Scientist: The target is a desulfoferrodoxin ferrous iron-binding domain-containing protein from Nitrospirota.

Target sequence: MNRLSSRESPSALEQKHVPAIKAPDTVQAGAWFDVRINVGFMQEHPSTPEHWITKIKLLIDGSEAAESEFKKGGITSSNTVLSIKLASNARLEAIEHCNLHGTWISDPVDIKVT

Starting nanobody, numbered sequentially along the chain: QVQLVESGGGLVQAGGSLRLSCAASGRTLSIYTMGWFRQAPGKEREFVAAIDWKDGSTYYADSVKGRFTISRDNAKNTVYLQMNSLKPEDTAVYYCAADDYKLTGYTESDFDYWGQGTQVTVSS

Predicted complex (target, then binder):
Amino acid sequence: MNRLSSRESPSALEQKHVPAIKAPDTVQAGAWFDVRINVGFMQEHPSTPEHWITKIKLLIDGSEAAESEFKKGGITSSNTVLSIKLASNARLEAIEHCNLHGTWISDPVDIKVT
Amino acid sequence: QVQLVESGGGLVQAGGSLRLSCAASGRTLSIYTMGWFRQAPGKEREFVAAIDWKDGSTYYADSVKGRFTISRDNAKNTVYLQMNSLKPEDTAVYYCAADDYKLTGYTESDFDYWGQGTQVTVSS
């Protein structure tokens, strides 16, 4: 599994493949909120019939919670929005799979629950 | 909502410098991240630089590292882009962008608030 080696000097491959998570830093316990996941964190990944992001998974505290599968290259985008709720502080990670460039995991995002 | 107004664009000779400003107004206490994008004619809008409003961390596209500097003035809710050693390929409309969240990505889709843009033209 591939990950970002340096946020300050990312390779071209990292810029297009490392997922980015957008979510609030603090949420109320039991309240629904949105988590947006875009691939990749500095440049959008292309989508063609031959080369696209086939799935995105959300991990909560290292456990797979939800998945978006993209079955049609050239038609589906490289992002998703997932609504979740949390009872306590959690660490989010996103995993994506590119049919040509393998599997990539994001840096973690910590959510405070109040 | 949040409104963003860019200023400081213009015509400059290659090798010259410009300083862009972006003033935020409205519900600005919620802003966590500000940044700059640019769009040359016939090209997609591309990331230039971003700054985390709280810890001051900065991020740059490869094409501008060492030449451009992003900075902030928290009291004025203003972000600046100092552009040095300008090249003709820096010619573009420059857009200020902002978001309510601490961002881990810097593509167009990560930012919710956008300015109207300011033209920068670099002549040879």
């Amino acid at each position: 599994m591939n990950r970002l080696s340096s946020r300050e000097s990312p390779s071209a491959l990292e810029q297009k493949h490392v997922p980015a998570i957008k979510a609030p830093d603090t949420v109320q316990a039991g309240a629904w909120f949105d988590v947006r996941i875009n691939v990749g964190f500095m440049q959008e990944h292309p989508s063609t019939p031959e080369h696209w992001i086939t799935k995105i998974k959300l991990l909560i505290d290292g456990s797979e919670a939800a998945e978006s599968e993209f079955k049609k290259g050239g038609i589906t985008s490289s992002n998703t929005v997932l609504s979740i709720k949390l009872a306590s502080n959690a660490r989010l990670e996103a995993i994506e799979h590119c049919n040509l460039h393998g599997t990539w995991i994001s840096d973690p995002v910590d959510i405070k629950v109040t | 909502q949040v409104q963003l107004v860019e200023s400081g664009g213009g015509l400059v000779q290659a090798g010259g410098s410009l300083r862009l400003s972006c003033a935020a107004s409205g519900r600005t206490l919620s802003i966590y991240t500000m940044g700059w994008f640019r769009q040359a004619p016939g090209k997609e809008r591309e990331f230039v630089a971003a700054i985390d409003w709280k810890d001051g961390s900065t991020y740059y596209a490869d094409s501008v590292k060492g030449r451009f500097t992003i900075s902030r003035d928290n009291a004025k809710n203003t972000v600046y882009l100092q552009m040095n050693s300008l090249k003709p390929e820096d010619t573009a409309v420059y857009y200020c962008a902002a978001d309510d969240y601490k961002l881990t990505g810097y593509t167009e889709s990560d930012f919710d608030y956008w300015g109207q843009g300011t033209q920068v033209t670099v002549s040879s």

Colleague: Nothing here is assayed; all structures and effects on binding are model predictions.

Scientist: What does L103->F do in the nanobody's CDR3?

Colleague: It is predicted to diminish binding, so the starting design remains the baseline. Both side chains rest against target K22. The rigid ring finds no new partner and may fit less comfortably than leucine.

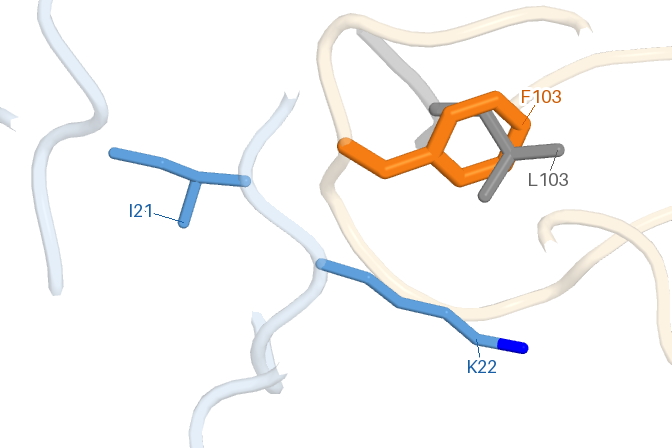
L103->F beside target I21 and K22, with the old side chain gray, the new one orange and target residues blue. Each close-up shows one of several predicted models, with close polar atoms joined by dashes; some don't hold up in repeat predictions, and the text doesn't count them.

Scientist: And D110->N, also in CDR3?

Colleague: This is predicted to boost binding and becomes the baseline. The residue keeps its backbone hydrogen bond to target K22 but loses one to target N38. Elsewhere, binder Y59 gains a hydrogen bond to target R7, and binder T107 and S109 gain them to target E44. Removing a negative charge may help the loop settle against that glutamate.

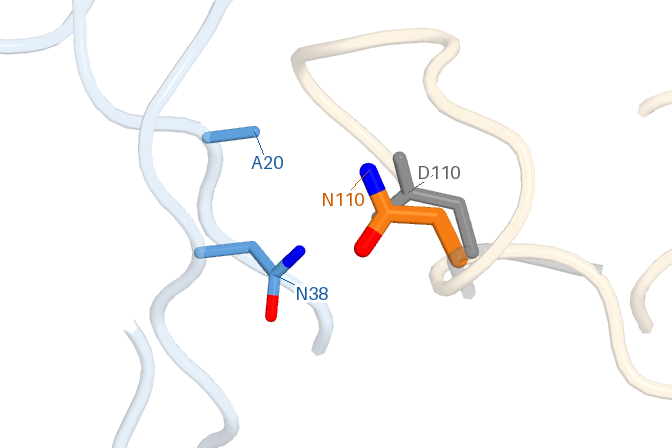
D110->N with target A20 and N38.

Scientist: What about T104->P in the same loop?

Colleague: Predicted binding is greatly diminished, so threonine stays. T104 hydrogen-bonds to target R7 and to the backbone of I21, on a target strand. Proline has neither a backbone NH nor a hydroxyl, which probably explains why the variant has no reliable docking position.

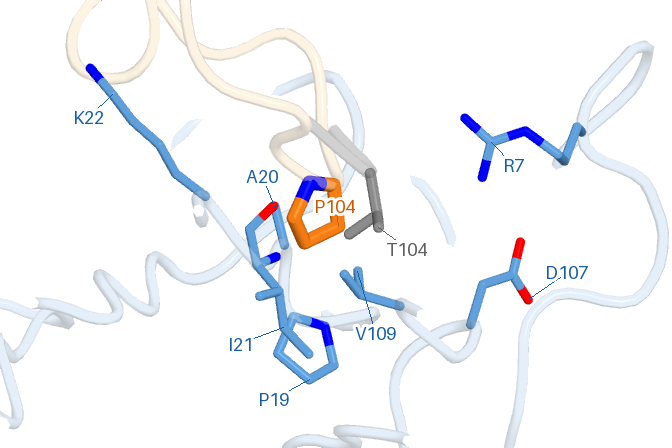
T104->P overlaid on the earlier pose, near target R7, A20, I21 and K22.

Scientist: Suppose we take Y59->K in CDR2 with Y106->S/S109->L/D112->E in CDR3?

Colleague: Together they are predicted to diminish binding sharply, and are dropped. In the baseline, both tyrosines hydrogen-bond to target R7, Y106 lies against target F41, S109 bonds to target E44, and D112 pairs with target K22. The variant cannot be placed confidently, and no single edit can be blamed.

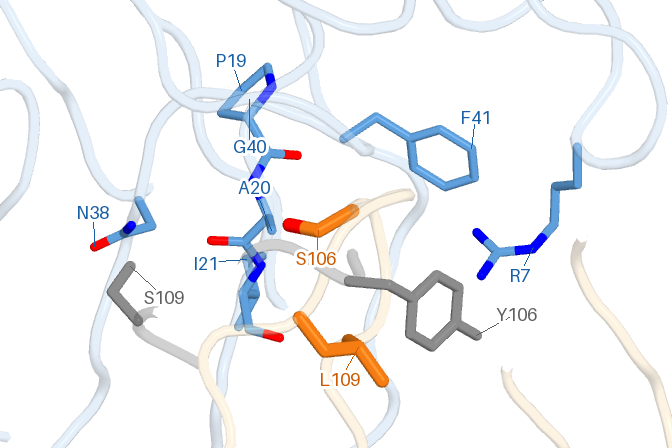
Y106->S/S109->L overlaid on the earlier pose, near target R7, N38, G40 and F41.

Scientist: How about Y59->N with the CDR3 edits K102->E/G105->L/T107->I?

Colleague: The baseline stays, as this set is predicted to diminish binding severely. Its docking is uncertain. Binder K102 normally forms a salt bridge with target D25, which glutamate would probably repel. Isoleucine also lacks the hydroxyl T107 can offer target E44, though the other edits may matter as much.

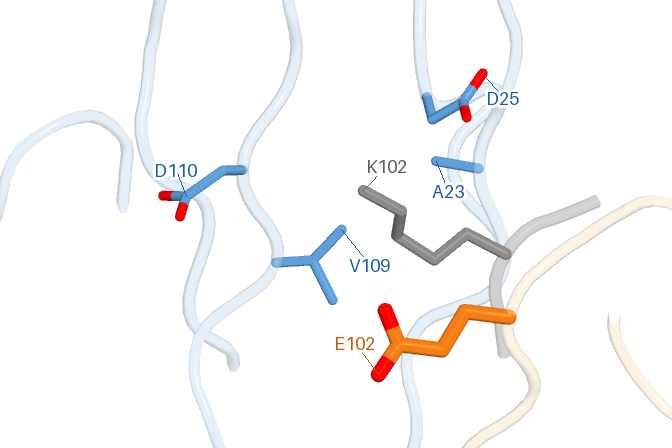
K102->E with target A23, D25, V109 and D110.

Scientist: And D112->E by itself?

Colleague: Predicted binding is essentially unchanged, and aspartate is kept. The longer glutamate only grazes target K22, losing the salt bridge, and binder S109 loses its backbone bond to target E44. That salt bridge therefore looks dispensable.

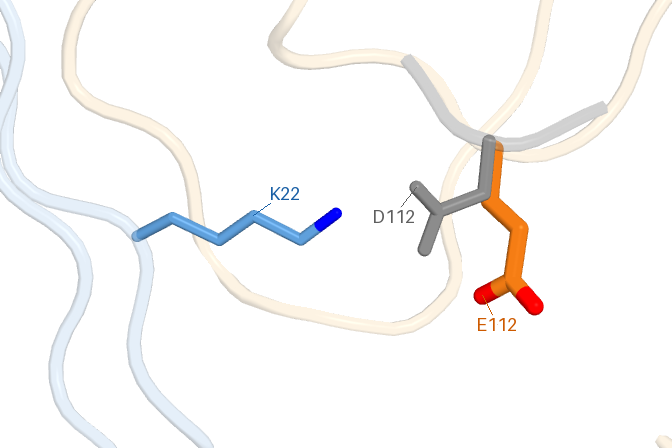
D112->E beside target K22.

Scientist: What does L103->W give?

Colleague: It is predicted to diminish binding heavily, so leucine remains. Tryptophan reaches beyond target K22 to A20, I21 and N38, but hydrogen bonds from binder Y59 to target R7 and from the S109 backbone to target E44 disappear. As with phenylalanine, bulk may unsettle the fit, despite touching more of the target here.

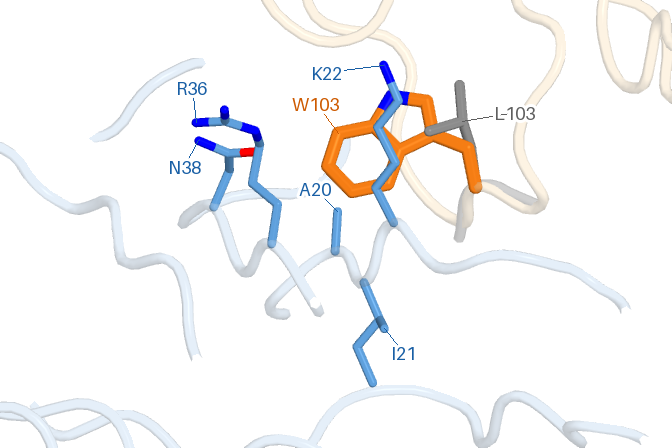
L103->W among target A20, I21, K22, R36 and N38.

Scientist: What of L29->S/D52->N/Y101->L/Y106->F, spanning all three CDRs?

Colleague: The combination is predicted to boost binding, and all four edits enter the baseline. Binder positions 29 and 52 have no stable target contact before or after. L101 covers target K22, A23 and P24 just as tyrosine does. F106, lacking the hydroxyl, gives up the bond to target R7 but keeps its packing and backbone pairing with target F41. Binder T107 now also meets target G40. Nonpolar side chains seem sufficient at 101 and 106, but no edit earns individual credit.

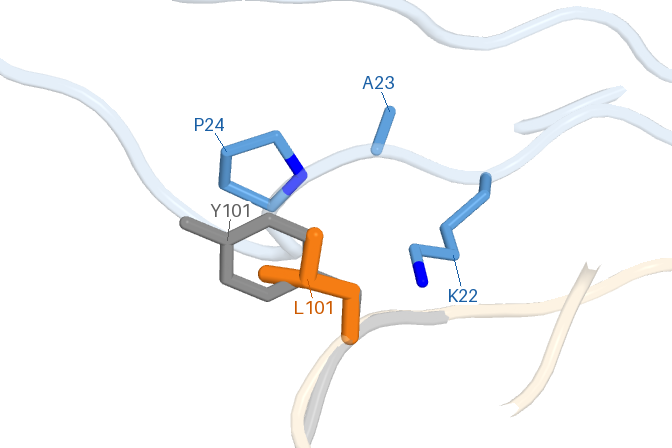
Y101->L with target K22, A23 and P24.

Scientist: Within CDR3, what about L103->F/T104->A/F106->M/S109->R?

Colleague: These are predicted to diminish binding greatly and are discarded. F103 shifts from target K22 to V109, and A104 loses the bonds to target I21. M106 keeps the backbone pairing with target F41 but leans on M42 instead. R109 makes a salt bridge with target E44, while binder T107 loses its bond there. The new charge pair apparently cannot offset the wider rearrangement.

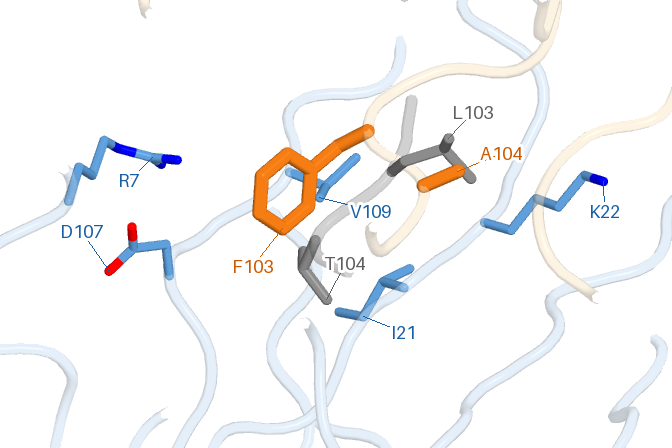
T104->A/L103->F with the old binder overlaid on the new pose, near target I21, K22 and V109.

Scientist: And G105->V alone?

Colleague: Binding is predicted to diminish steeply, so glycine stays, and no convincing pose emerges. G105 only brushes target A20 and F41, but it lies between two binder residues that pair with the target's backbone. A branched side chain may lack room or prevent the turn the loop needs.

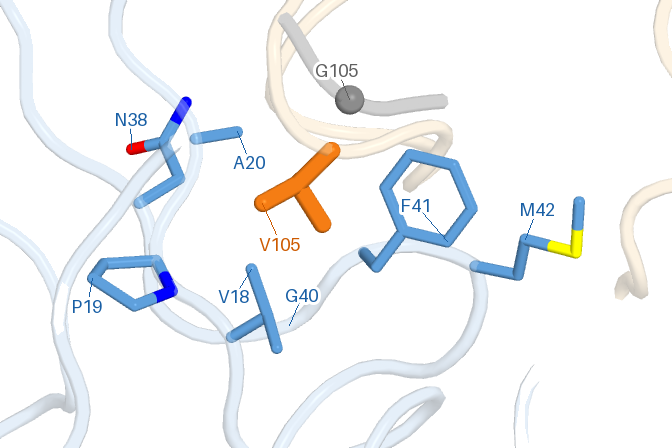
G105->V overlaid on the earlier pose, near target P19, A20, G40 and F41.

Scientist: What happens with Y59->H/G105->N/S109->K/D112->G?

Colleague: Again the prediction is greatly diminished binding, and the baseline holds. With docking unresolved, the new contacts are unknown. The edits replace Y59 against target R7, S109 against target N38 and E44, and D112 against target K22. Losing G105 is a plausible cause, given the valine result, but it isn't isolated here.

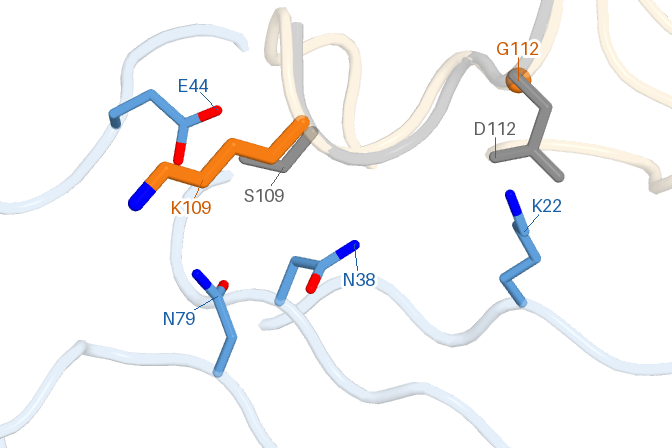
S109->K/D112->G overlaid on the earlier pose, near target K22, N38, E44 and N79.

Scientist: How does W53->L in CDR2 fare?

Colleague: It leaves predicted binding about level and isn't adopted. Neither residue contacts the target consistently, which probably explains the tolerance.

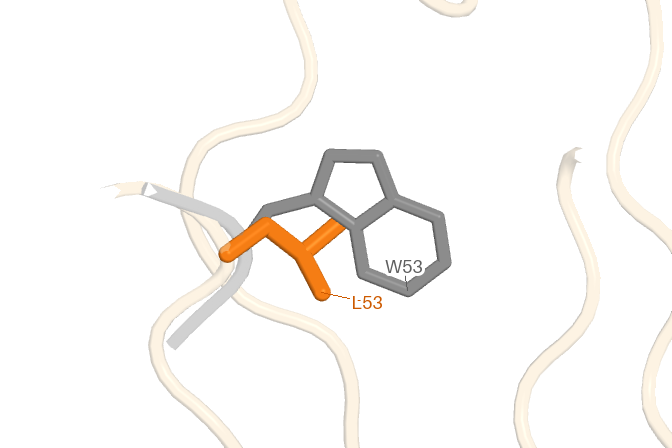
W53->L, with no target residue close enough to draw.

Scientist: And Y32->E in CDR1 with D99->Y/T107->R/S109->I in CDR3?

Colleague: That set is predicted to diminish binding substantially, so none carries forward. Y32's hydrogen bond and packing with target D25 give way to neighboring negative charges. Y99 loses the salt bridge to target K22, and I109 loses the bonds to target E44. R107 gains a salt bridge with E44 and bonds to the backbone of target V39 and G40, but these seem too little to compensate.

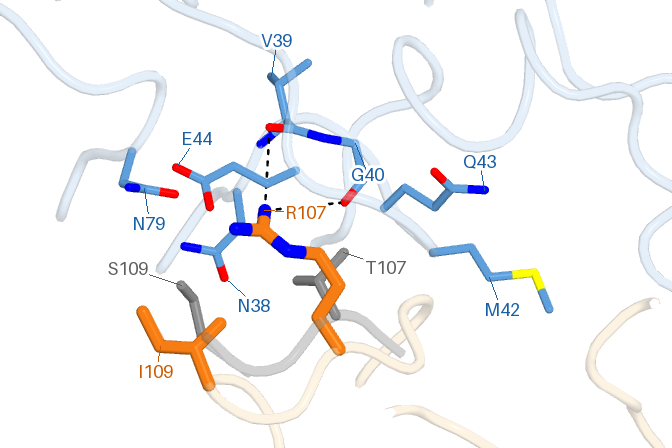
T107->R/S109->I with target N38, V39, G40, M42, Q43 and E44.

Scientist: What about F111->Q, toward the end of CDR3?

Colleague: Predicted binding diminishes a great deal, and phenylalanine stays. Either residue only skims target K22, so direct contacts don't explain it. Binder D99 stops packing against target K22 and T107 against target G40, suggesting that the ring supports the loop's shape.

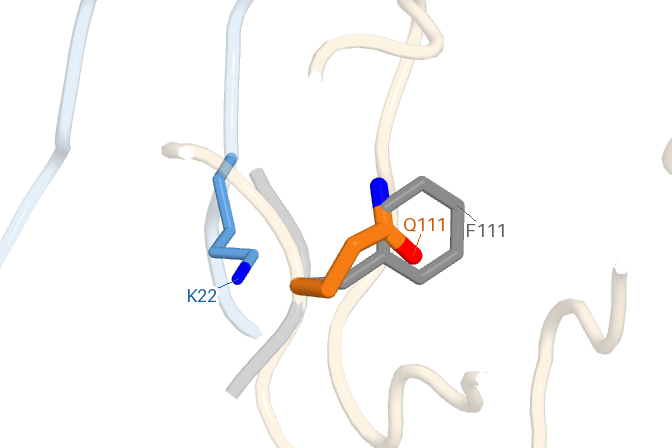
F111->Q beside target K22.

Scientist: And D99->Y without other edits?

Colleague: Even alone, it is predicted to diminish binding sharply, so aspartate is retained. Neutral tyrosine loses the salt bridge and packing with target K22. Binder T107 also leaves target G40, and S109 loses its backbone bond to target E44. D99 appears to be a more important partner for the lysine than D112.

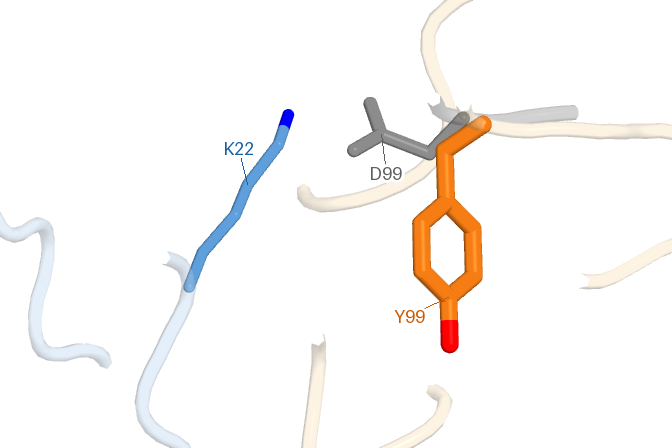
D99->Y beside target K22.

Scientist: What does D99->L/L101->Y/T104->R/N110->H do?

Colleague: It is predicted to diminish binding strongly and is set aside. No dependable pose results. Leucine removes D99's charge pairing with target K22, arginine replaces the compact T104 at target I21, and histidine replaces N110, which bonds to target N38 in this baseline. L101->Y restores the starting residue. The first two edits are suspects, given earlier steps, but their shares are unknown.

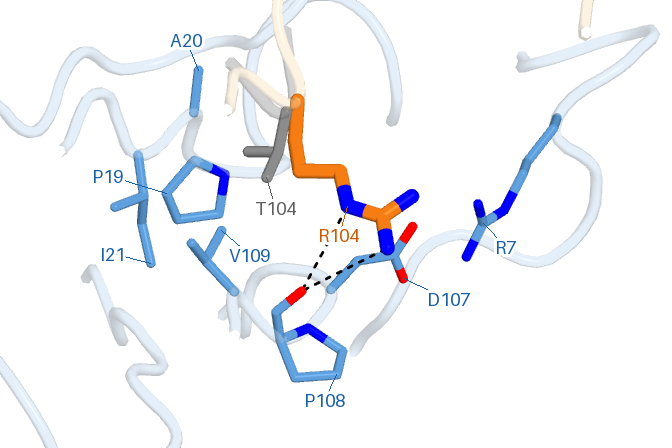
T104->R overlaid on the earlier pose, near target R7, P19, I21 and D107.

Scientist: Which design comes out best overall?

Colleague: The one carrying L29->S/D52->N/Y101->L/Y106->F/D110->N. It is predicted to bind far better than the start, with a confidently modelled interface.

Its sequence is: QVQLVESGGGLVQAGGSLRLSCAASGRTSSIYTMGWFRQAPGKEREFVAAINWKDGSTYYADSVKGRFTISRDNAKNTVYLQMNSLKPEDTAVYYCAADDLKLTGFTESNFDYWGQGTQVTVSS

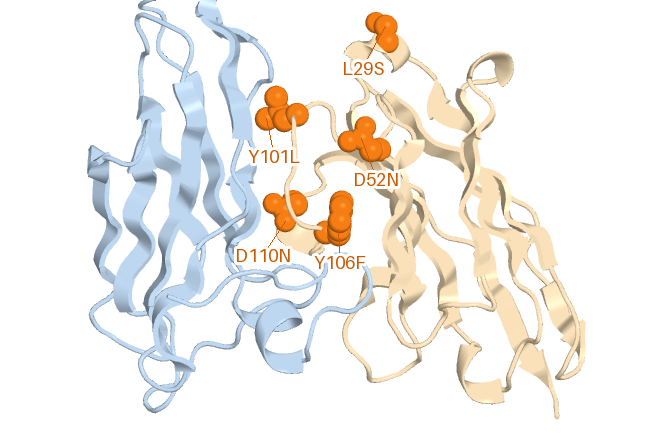
The final complex, target pale blue and binder pale orange, with side chains that differ from the start as orange spheres.

Scientist: So what does this target want from a binder?

Colleague: The predictions favor a CDR3 that pairs with the target's backbone: binder K102 with target A23, T104 with I21, and F106 with F41. They favor threonine at 104, glycine at 105 and phenylalanine at 111, probably to preserve that geometry.

Around target K22, they favor an acidic side chain at binder 99 and leucine at 103, with L101 covering the stretch through target P24. Target D25 is met by binder Y32 and the positive K102. Near target N38 and E44, the best design uses small, neutral hydrogen-bonding residues: T107, S109 and N110. Outside CDR3 and CDR1, binder F47 and Y59 rest on target M42 and R7, while positions 53 and 112 each tolerate the single substitution tried.

The predictions argue against aromatic bulk at 103, proline at 104, a side chain at 105, and losing the charge at 99 or the ring at 111. Acids facing target D25 also look unfavorable, though they appear only in combinations. Extra contacts seem of little use when they cost the loop its existing fit.